A methionine lies midway along the helical face that this design covered, with lysines and arginines toward both ends of the site. It belongs to the target, a sigma-70 family RNA polymerase sigma factor from Clostridium.

Target sequence: MSSRIKDKKIENIVSMYYADMQNAEAYESKVRYYNENKHRMKRDFTKEIQDIKEIVSEIRFKNKHLEEIINSLAPEEKKYVELKYKCKFSVTQIEDKMYIKDRSYYRIRKKILNHLDSALYLN

Starting minibinder, 66 residues: MSEDEEEEEEELLRELEKAQAELERAQRALIRAIYRTDDPSSYKPPVRAVFRARRAVMEMEYILLQ

This is the structural model for those sequences.
């Protein structure tokens, strides 16, 4: 597997992780909304809410290992990962928000991709 | 790596990027549906779209690993 393919796969894995976490948070917010407003609902959604809870449980279970890896990153690296893969900011936007320029940007990117490669055993 | 092998790799990478972009679009649509509506049954079409898009990405990644 070429370095470019491996890097792209790692980037997709991190992006999917944040999408999964955002989905889980949105679903949990809706479960709380339904629980607080049961008396105001047009019908009983108990079955649907139970299905949603199971979806959330599966999302969090399958993403546990990656969550631990990401949580182990240094603060600067966590900020980069969130800005790049969660928020989808451009290089220029990330440089502005982190107060860095190209040299630091690509050094941080390479360090993170190497760390994730090792932690995910993609070699 | 031969020039032909490099061109094949570039094409596969473009297909993967296309599949990932579709997944990201489907994910955004699902998030909007979850927050916008009170009826959980309205999540079913966007959930199915995300499932299909994830499968497409996984299939492309599997091909690239061969």
């Amino acid at each position: 597997m070429s370095s470019r393919i491996k890097d792209k796969k790692i980037e997709n894995i991190v992006s999917m992780y944040y999408a999964d976490m955002q989905n889980a948070e949105a679903y949990e917010s809706k479960v709380r909304y339904y629980n607080e407003n049961k008396h105001r609902m047009k019908r009983d959604f108990t079955k649907e809410i139970q299905d949603i809870k199971e979806i959330v449980s599966e999302i969090r279970f399958k993403n546990k290992h990656l969550e631990e890896i990401i949580n182990s990153l240094a603060p600067e690296e966590k900020k980069y990962v969130e800005l790049k893969y969660k928020c989808k900011f451009s290089v220029t936007q990330i440089e502005d928000k982190m107060y860095i320029k190209d040299r630091s940007y690509y050094r941080i990117r390479k360090k993170i991709l190497n760390h994730l490669d090792s932690a995910l055993y993609l070699n | 790596m031969s020039e032909d092998e490099e061109e094949e790799e570039e094409e596969l990478l473009r297909e993967l990027e296309k599949a990932q972009a579709e997944l990201e679009r489907a994910q955004r649509a699902l998030i909007r549906a979850i927050y916008r509506t009170d009826d959980p049954s309205s999540y079913k079409p966007p959930v199915r779209a995300v499932f299909r898009a994830r499968r497409a990405v996984m299939e492309m990644e599997y091909i690239l690993l061969q």

All structures and binding effects here were computed, not measured.

The binder's first helix ran from target Arg4, past that methionine, Met16, to Lys30. A loop then reached target Tyr33 and Phe45, and the second helix ran back toward the target's N-terminus. Each trial was built on the best design so far, the current lead.

Trial 1 put E61Q in the second helix, and the binder about matched the current lead in predicted binding. Both side chains only grazed target Lys9 and Asn12, so the charge probably contributed little here. The replacement was not kept.

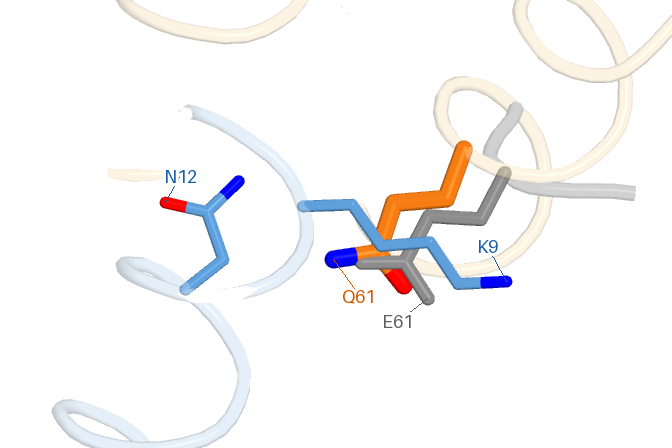
E61Q beside target Lys9 and Asn12, with the old side chain gray, the new one orange and target residues blue. Each close-up shows one of several predicted models, with close polar atoms joined by dashes; a bond that most other predictions lack is treated as absent in the text.

Trial 2 introduced L23F and L30R in the first helix, and the result was a predicted decline in binding. Binder Phe23 reached target Ala19 as well as Met16, while binder Arg30 merely brushed target Asn23. The binder shifted and its loop lost contacts with target Lys30 and Tyr33, though neither replacement could be blamed alone.

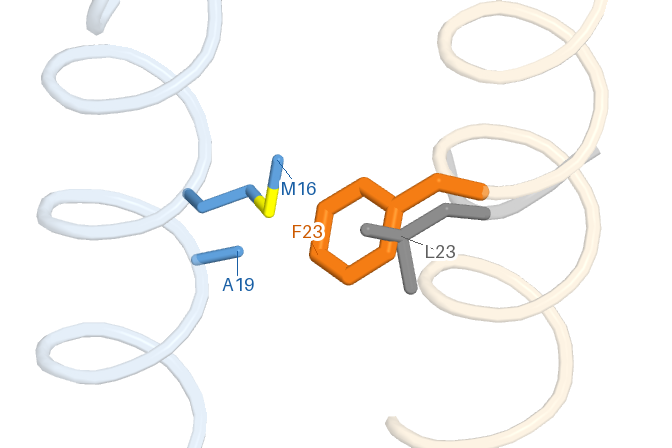
L23F beside target Met16 and Ala19.

After E24D and Y35L in trial 3, modelled binding moved downward. Both first-helix positions kept their partners: the aspartate still formed a salt bridge with target Lys88, and the leucine still lay against target Ala26. These contacts did not explain the decline.

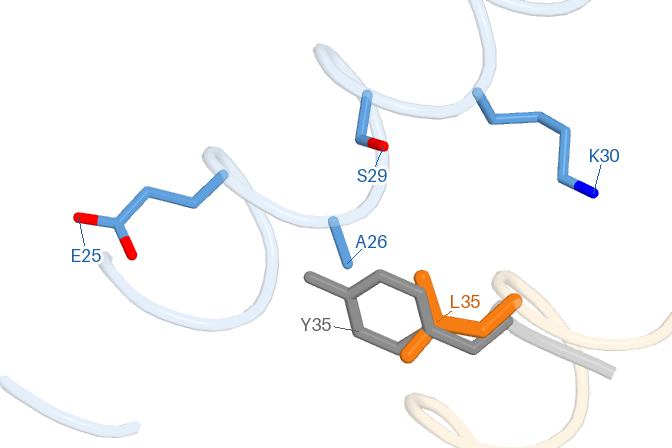
Y35L beside target Glu25, Ala26, Ser29 and Lys30.

With E9V in the first helix, trial 4 was predicted to roughly equal the current lead. The glutamate had hydrogen-bonded to target Ser2 and rested on Ile5, whereas valine found no steady partner. Those contacts therefore seemed dispensable.

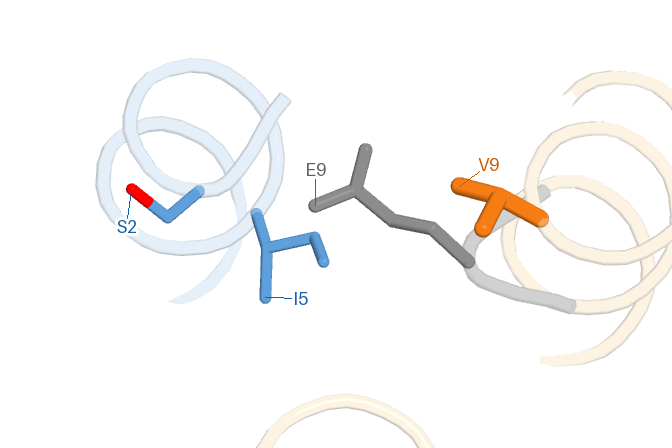
E9V beside target Ser2 and Ile5.

Trial 5 introduced Y35W, and computed binding declined. Tyrosine had sat against target Ala26, but tryptophan only skimmed Lys30, and the binder moved, losing its salt bridge to target Lys88. The larger ring may not have fitted where tyrosine did.

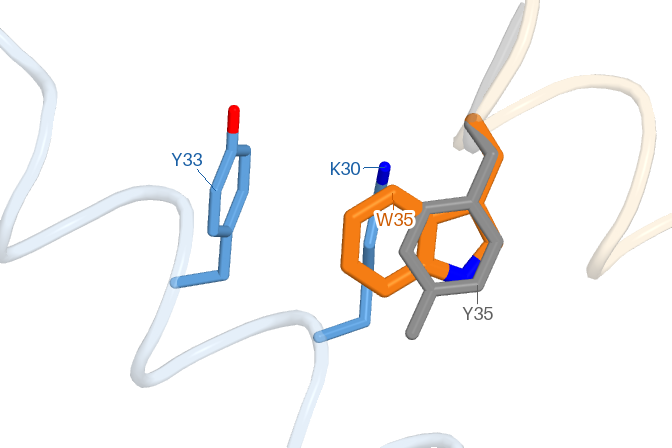
Y35W near target Lys30 and Tyr33, with the old binder overlaid on the new pose.

After E24Q and D39E in trial 6, predicted binding moved upward, and the pair entered the current lead. Binder Gln24 exchanged the salt bridge to target Lys88 for a hydrogen bond. In the loop, Glu39 formed a salt bridge with target Arg43, where aspartate had leaned on Phe45. Glutamate's extra carbon plausibly supplied the reach, but the two effects were not separated.

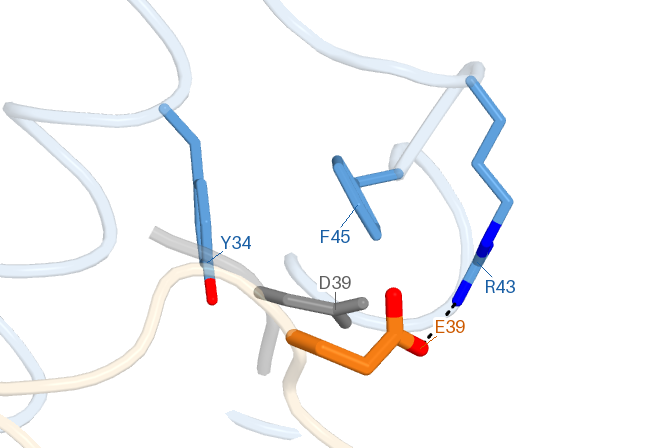
D39E beside target Tyr34, Arg43 and Phe45.

With Q27S in the first helix, trial 7 outperformed the current lead in the model and replaced it. Glutamine had been lying across target Met16 and Ala19; serine instead hydrogen-bonded to Asn23. Binder Ile31 also settled against target Gln22. A short polar side chain may suit this close approach of two helices.

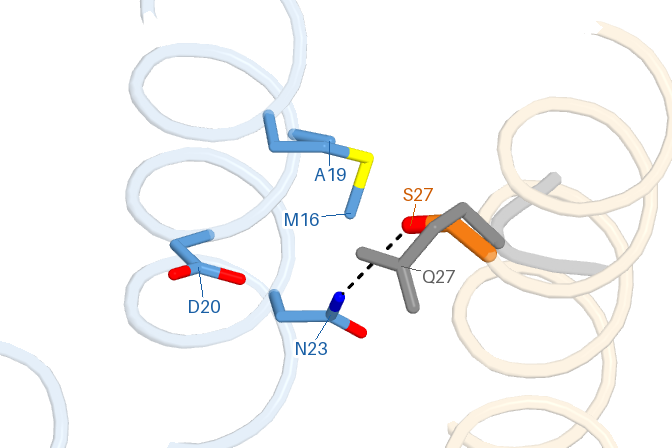
Q27S beside target Met16, Ala19, Asp20 and Asn23.

Trial 8 introduced Y35R and D38P, and predicted binding declined steeply. The binder's loop residue Asp38 had made a salt bridge to target Lys30 and both packed against and hydrogen-bonded to Tyr33. Proline, with no polar side chain, kept only a backbone hydrogen bond to target Tyr34. Binder Arg35 also scarcely reached target Ala26, so either replacement could have contributed.

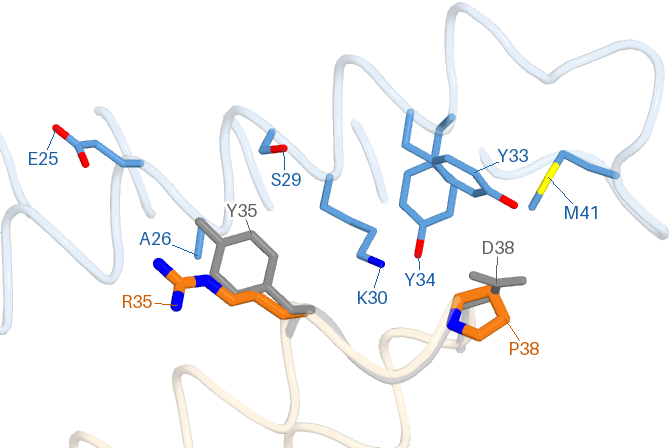
D38P and Y35R beside target Ala26, Lys30, Tyr33 and Tyr34.

After I31T in trial 9, computed binding rose, and the replacement was carried forward. This first-helix position still pressed on target Gln22, but its contact with Asn23 became a hydrogen bond. Threonine branches like isoleucine and adds a hydroxyl, which probably served the asparagine's amide better.

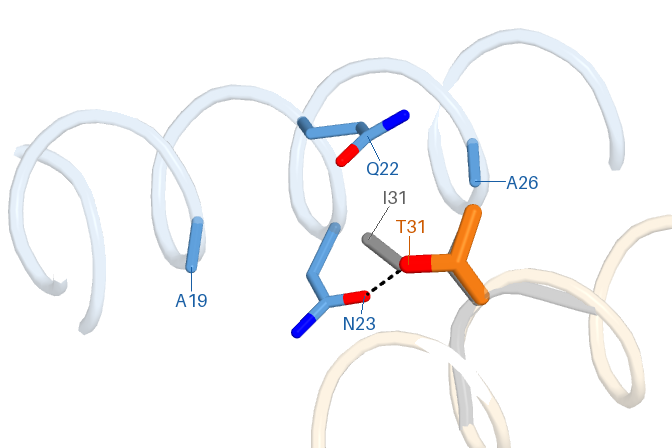
I31T beside target Ala19, Gln22, Asn23 and Ala26.

With Q20R and E61M in trial 10, the binder was predicted to fall far short of the current lead. In the first helix, Arg20 stayed against target Asn12 but lost glutamine's hydrogen bond to the Lys8 backbone, and binder Glu17 lost its salt bridge to that lysine. Binder Met61 touched target Asn12 as well as Lys9, which evidently did not compensate.

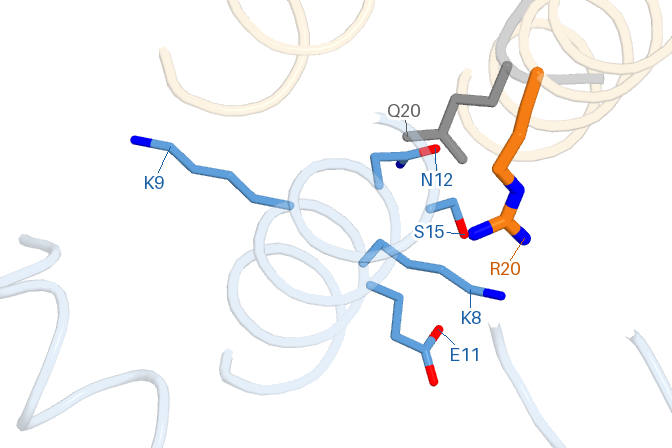
Q20R beside target Lys8, Asn12 and Ser15.

Trial 11 introduced L30F and D38W, bringing a large decline in modelled binding. Binder Phe30 added target Tyr27 to its Asn23 contact, and binder Trp38 spread over target Lys30, Tyr34, Met41 and Phe45. However, the salt bridge to Lys30 disappeared, as did binder Ser27's hydrogen bond to Asn23. Added bulk seemed a poor exchange for these polar pairings.

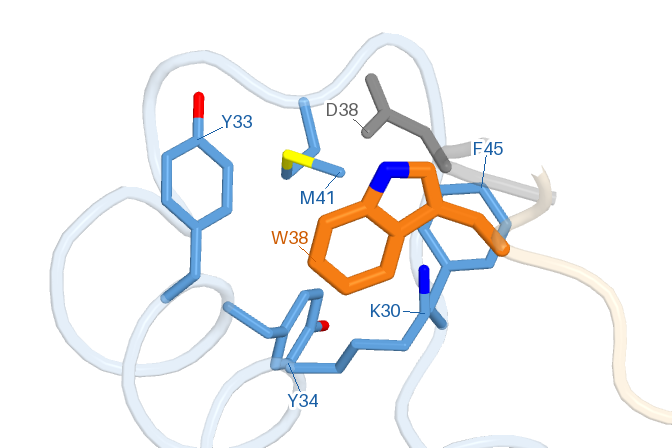
D38W beside target Lys30, Tyr33, Tyr34, Met41 and Phe45.

After E9D in trial 12, predicted binding moved downward. The shorter acid rested on target Ile5, where glutamate in the current lead touched Met1. Since valine had earlier been tolerated with no steady contact, this exchange offered no clear explanation.

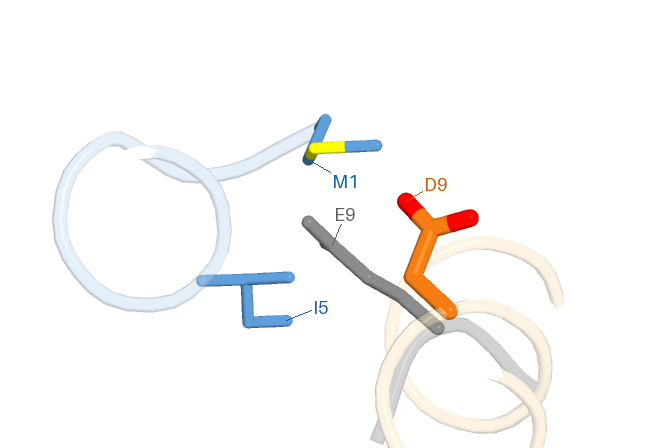
E9D near target Met1 and Ile5, with the old binder overlaid on the new pose.

With Q20R and D38P together, trial 13 heavily underperformed the current lead in the model. Binder Arg20 left target Lys8 and Asn12 for Met16, and proline gave up the loop's hold on target Lys30, Tyr33 and Tyr34. The binder shifted and lost hydrogen bonds to target Lys88 and Asn23, suggesting disruption well beyond the two sites.

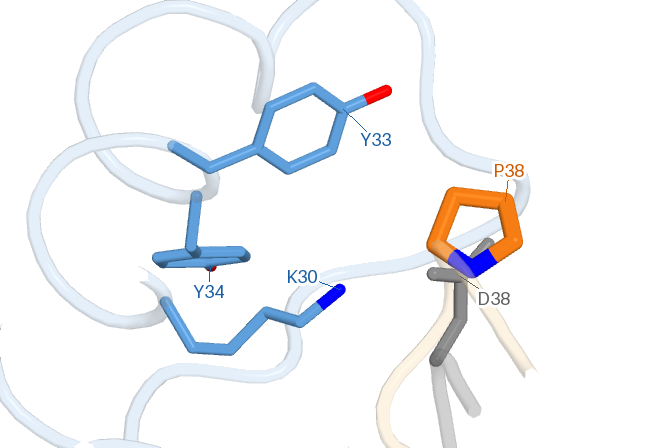
D38P beside target Lys30, Tyr33 and Tyr34.

Trial 14 introduced E17K in the first helix, and expected binding declined. Glutamate had lain along target Lys8 and formed a salt bridge with it, while the new lysine only grazed Asn12 in an altered pose. Reversing the charge probably turned attraction into repulsion.

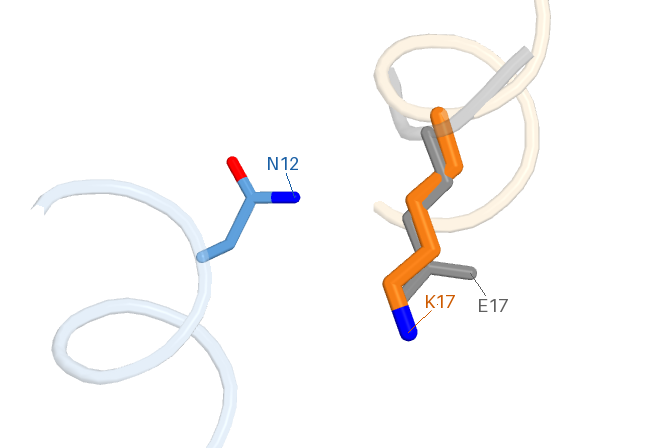
E17K near target Asn12, with the old binder overlaid on the new pose.

After E39D and E61M in trial 15, computed binding fell. Binder Asp39 kept the salt bridge to target Arg43 and added Phe45, so glutamate's length was not essential for that pairing. Binder Met61 reached target Ile13 as well as Lys9. As in trial 10, binder Glu17 came away from target Lys8, a possible cause that could not be assigned to either replacement.

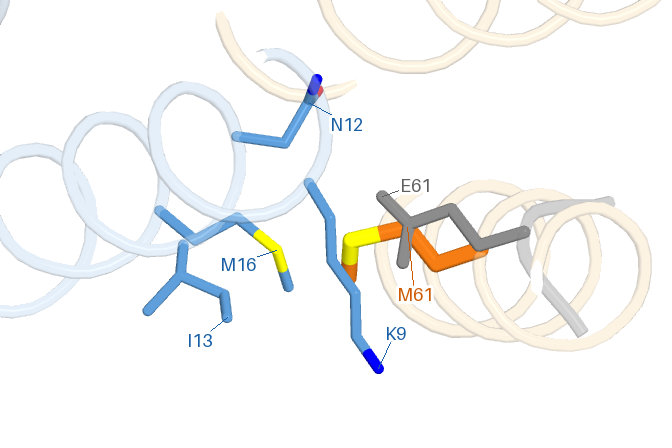
E61M beside target Lys9, Asn12, Ile13 and Met16.

With Q20R alone, trial 16 ranked far below the current lead in predicted binding. Arginine abandoned glutamine's contacts with target Lys8 and Asn12, lying on Met16 near the positive Lys88. The binder moved, and its Glu17 salt bridge and Gln24 hydrogen bond broke. This replacement was thus sufficient for a large loss, perhaps because a long cation fits badly between two target lysines.

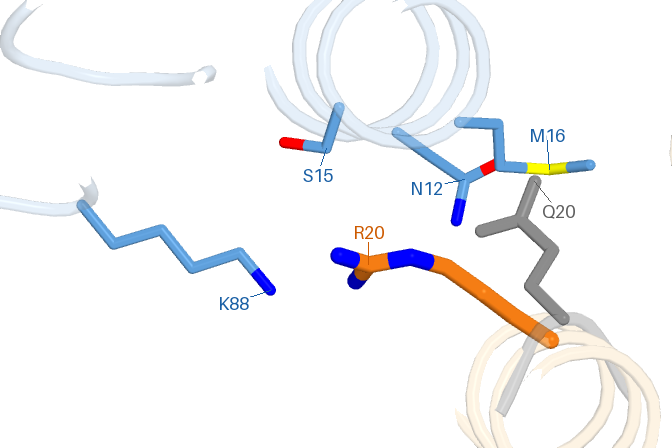
Q20R near target Asn12, Ser15, Met16 and Lys88, with the old binder overlaid on the new pose.

Trial 17 introduced L23F and T37S, and predicted binding improved, so both were kept. Binder Phe23 covered target Ala19 in addition to the Met16 that leucine had touched, while Ser37 preserved the loop's backbone hydrogen bond to target Lys30. The broader packing may have helped, though neither replacement was isolated. Phenylalanine's presence here hinted that trial 2 had suffered from L30R or from its different background.

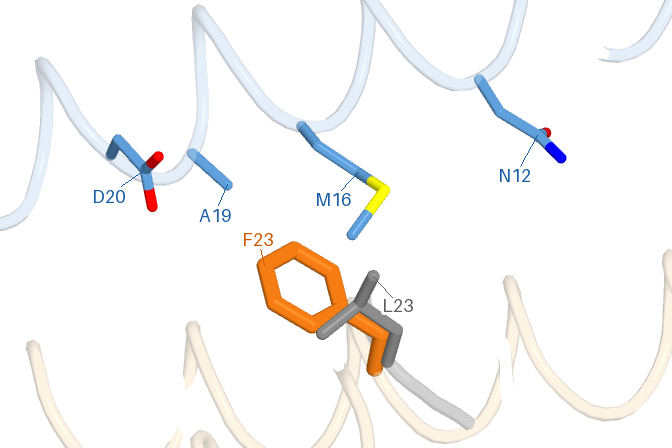
L23F beside target Asn12, Met16, Ala19 and Asp20.

After E10D and F23A in trial 18, modelled binding moved neither clearly up nor down, and the current lead stood. Early in the first helix, Asp10 retained the salt bridge to target Arg4. Binder Ala23 lost target Ala19 but still touched Met16, casting doubt on any need for the aromatic ring.

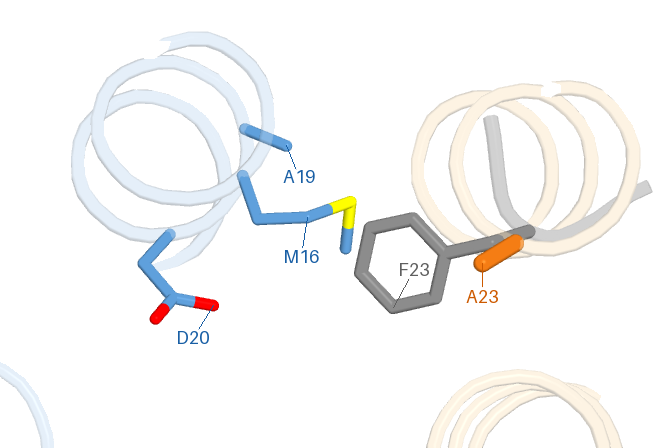
F23A beside target Met16, Ala19 and Asp20.

The best design overall came from trial 17 and carried L23F, E24Q, Q27S, I31T, T37S and D39E. It was predicted to bind far better than the starting design, with a confidently modelled interface.

Final sequence: MSEDEEEEEEELLRELEKAQAEFQRASRALTRAIYRSDEPSSYKPPVRAVFRARRAVMEMEYILLQ

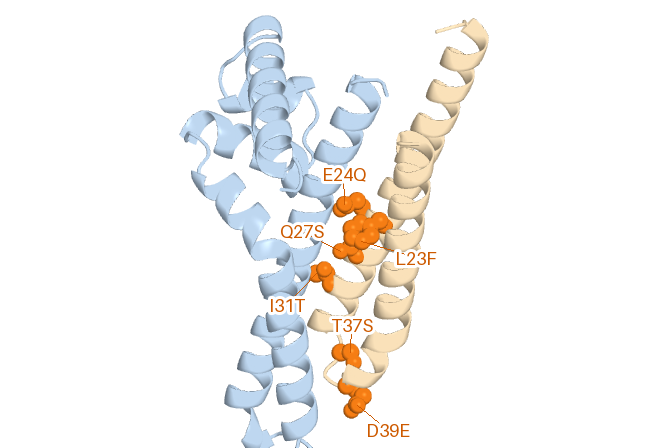
The final complex, with the target pale blue, the binder pale orange and side chains that differ from the start as orange spheres.

The predictions favored a binder that met this target's polar residues with closely matched partners. Along the binder's first helix, that meant glutamate at 17 facing target Lys8, glutamine at 20 against target Asn12, small hydroxyl side chains at 27 and 31 for target Asn23, and tyrosine at 35 on target Ala26. In the loop, they favored aspartate at 38 for target Lys30 and Tyr33, and an acid at 39 for target Arg43, although these positions were only changed in pairs. The same caution applied to binder Gln24, facing target Lys88, and to binder Ser37.

Binder position 23 accepted nonpolar side chains of quite different sizes over target Met16, and position 10 accepted either acid opposite target Arg4. The predictions disfavored positive charge at binder 17 or 20, aspartate at 9 and tryptophan at 35. They also went against every pair of replacements that removed binder Tyr35 or Asp38, enlarged binder Leu30, or put methionine at 61.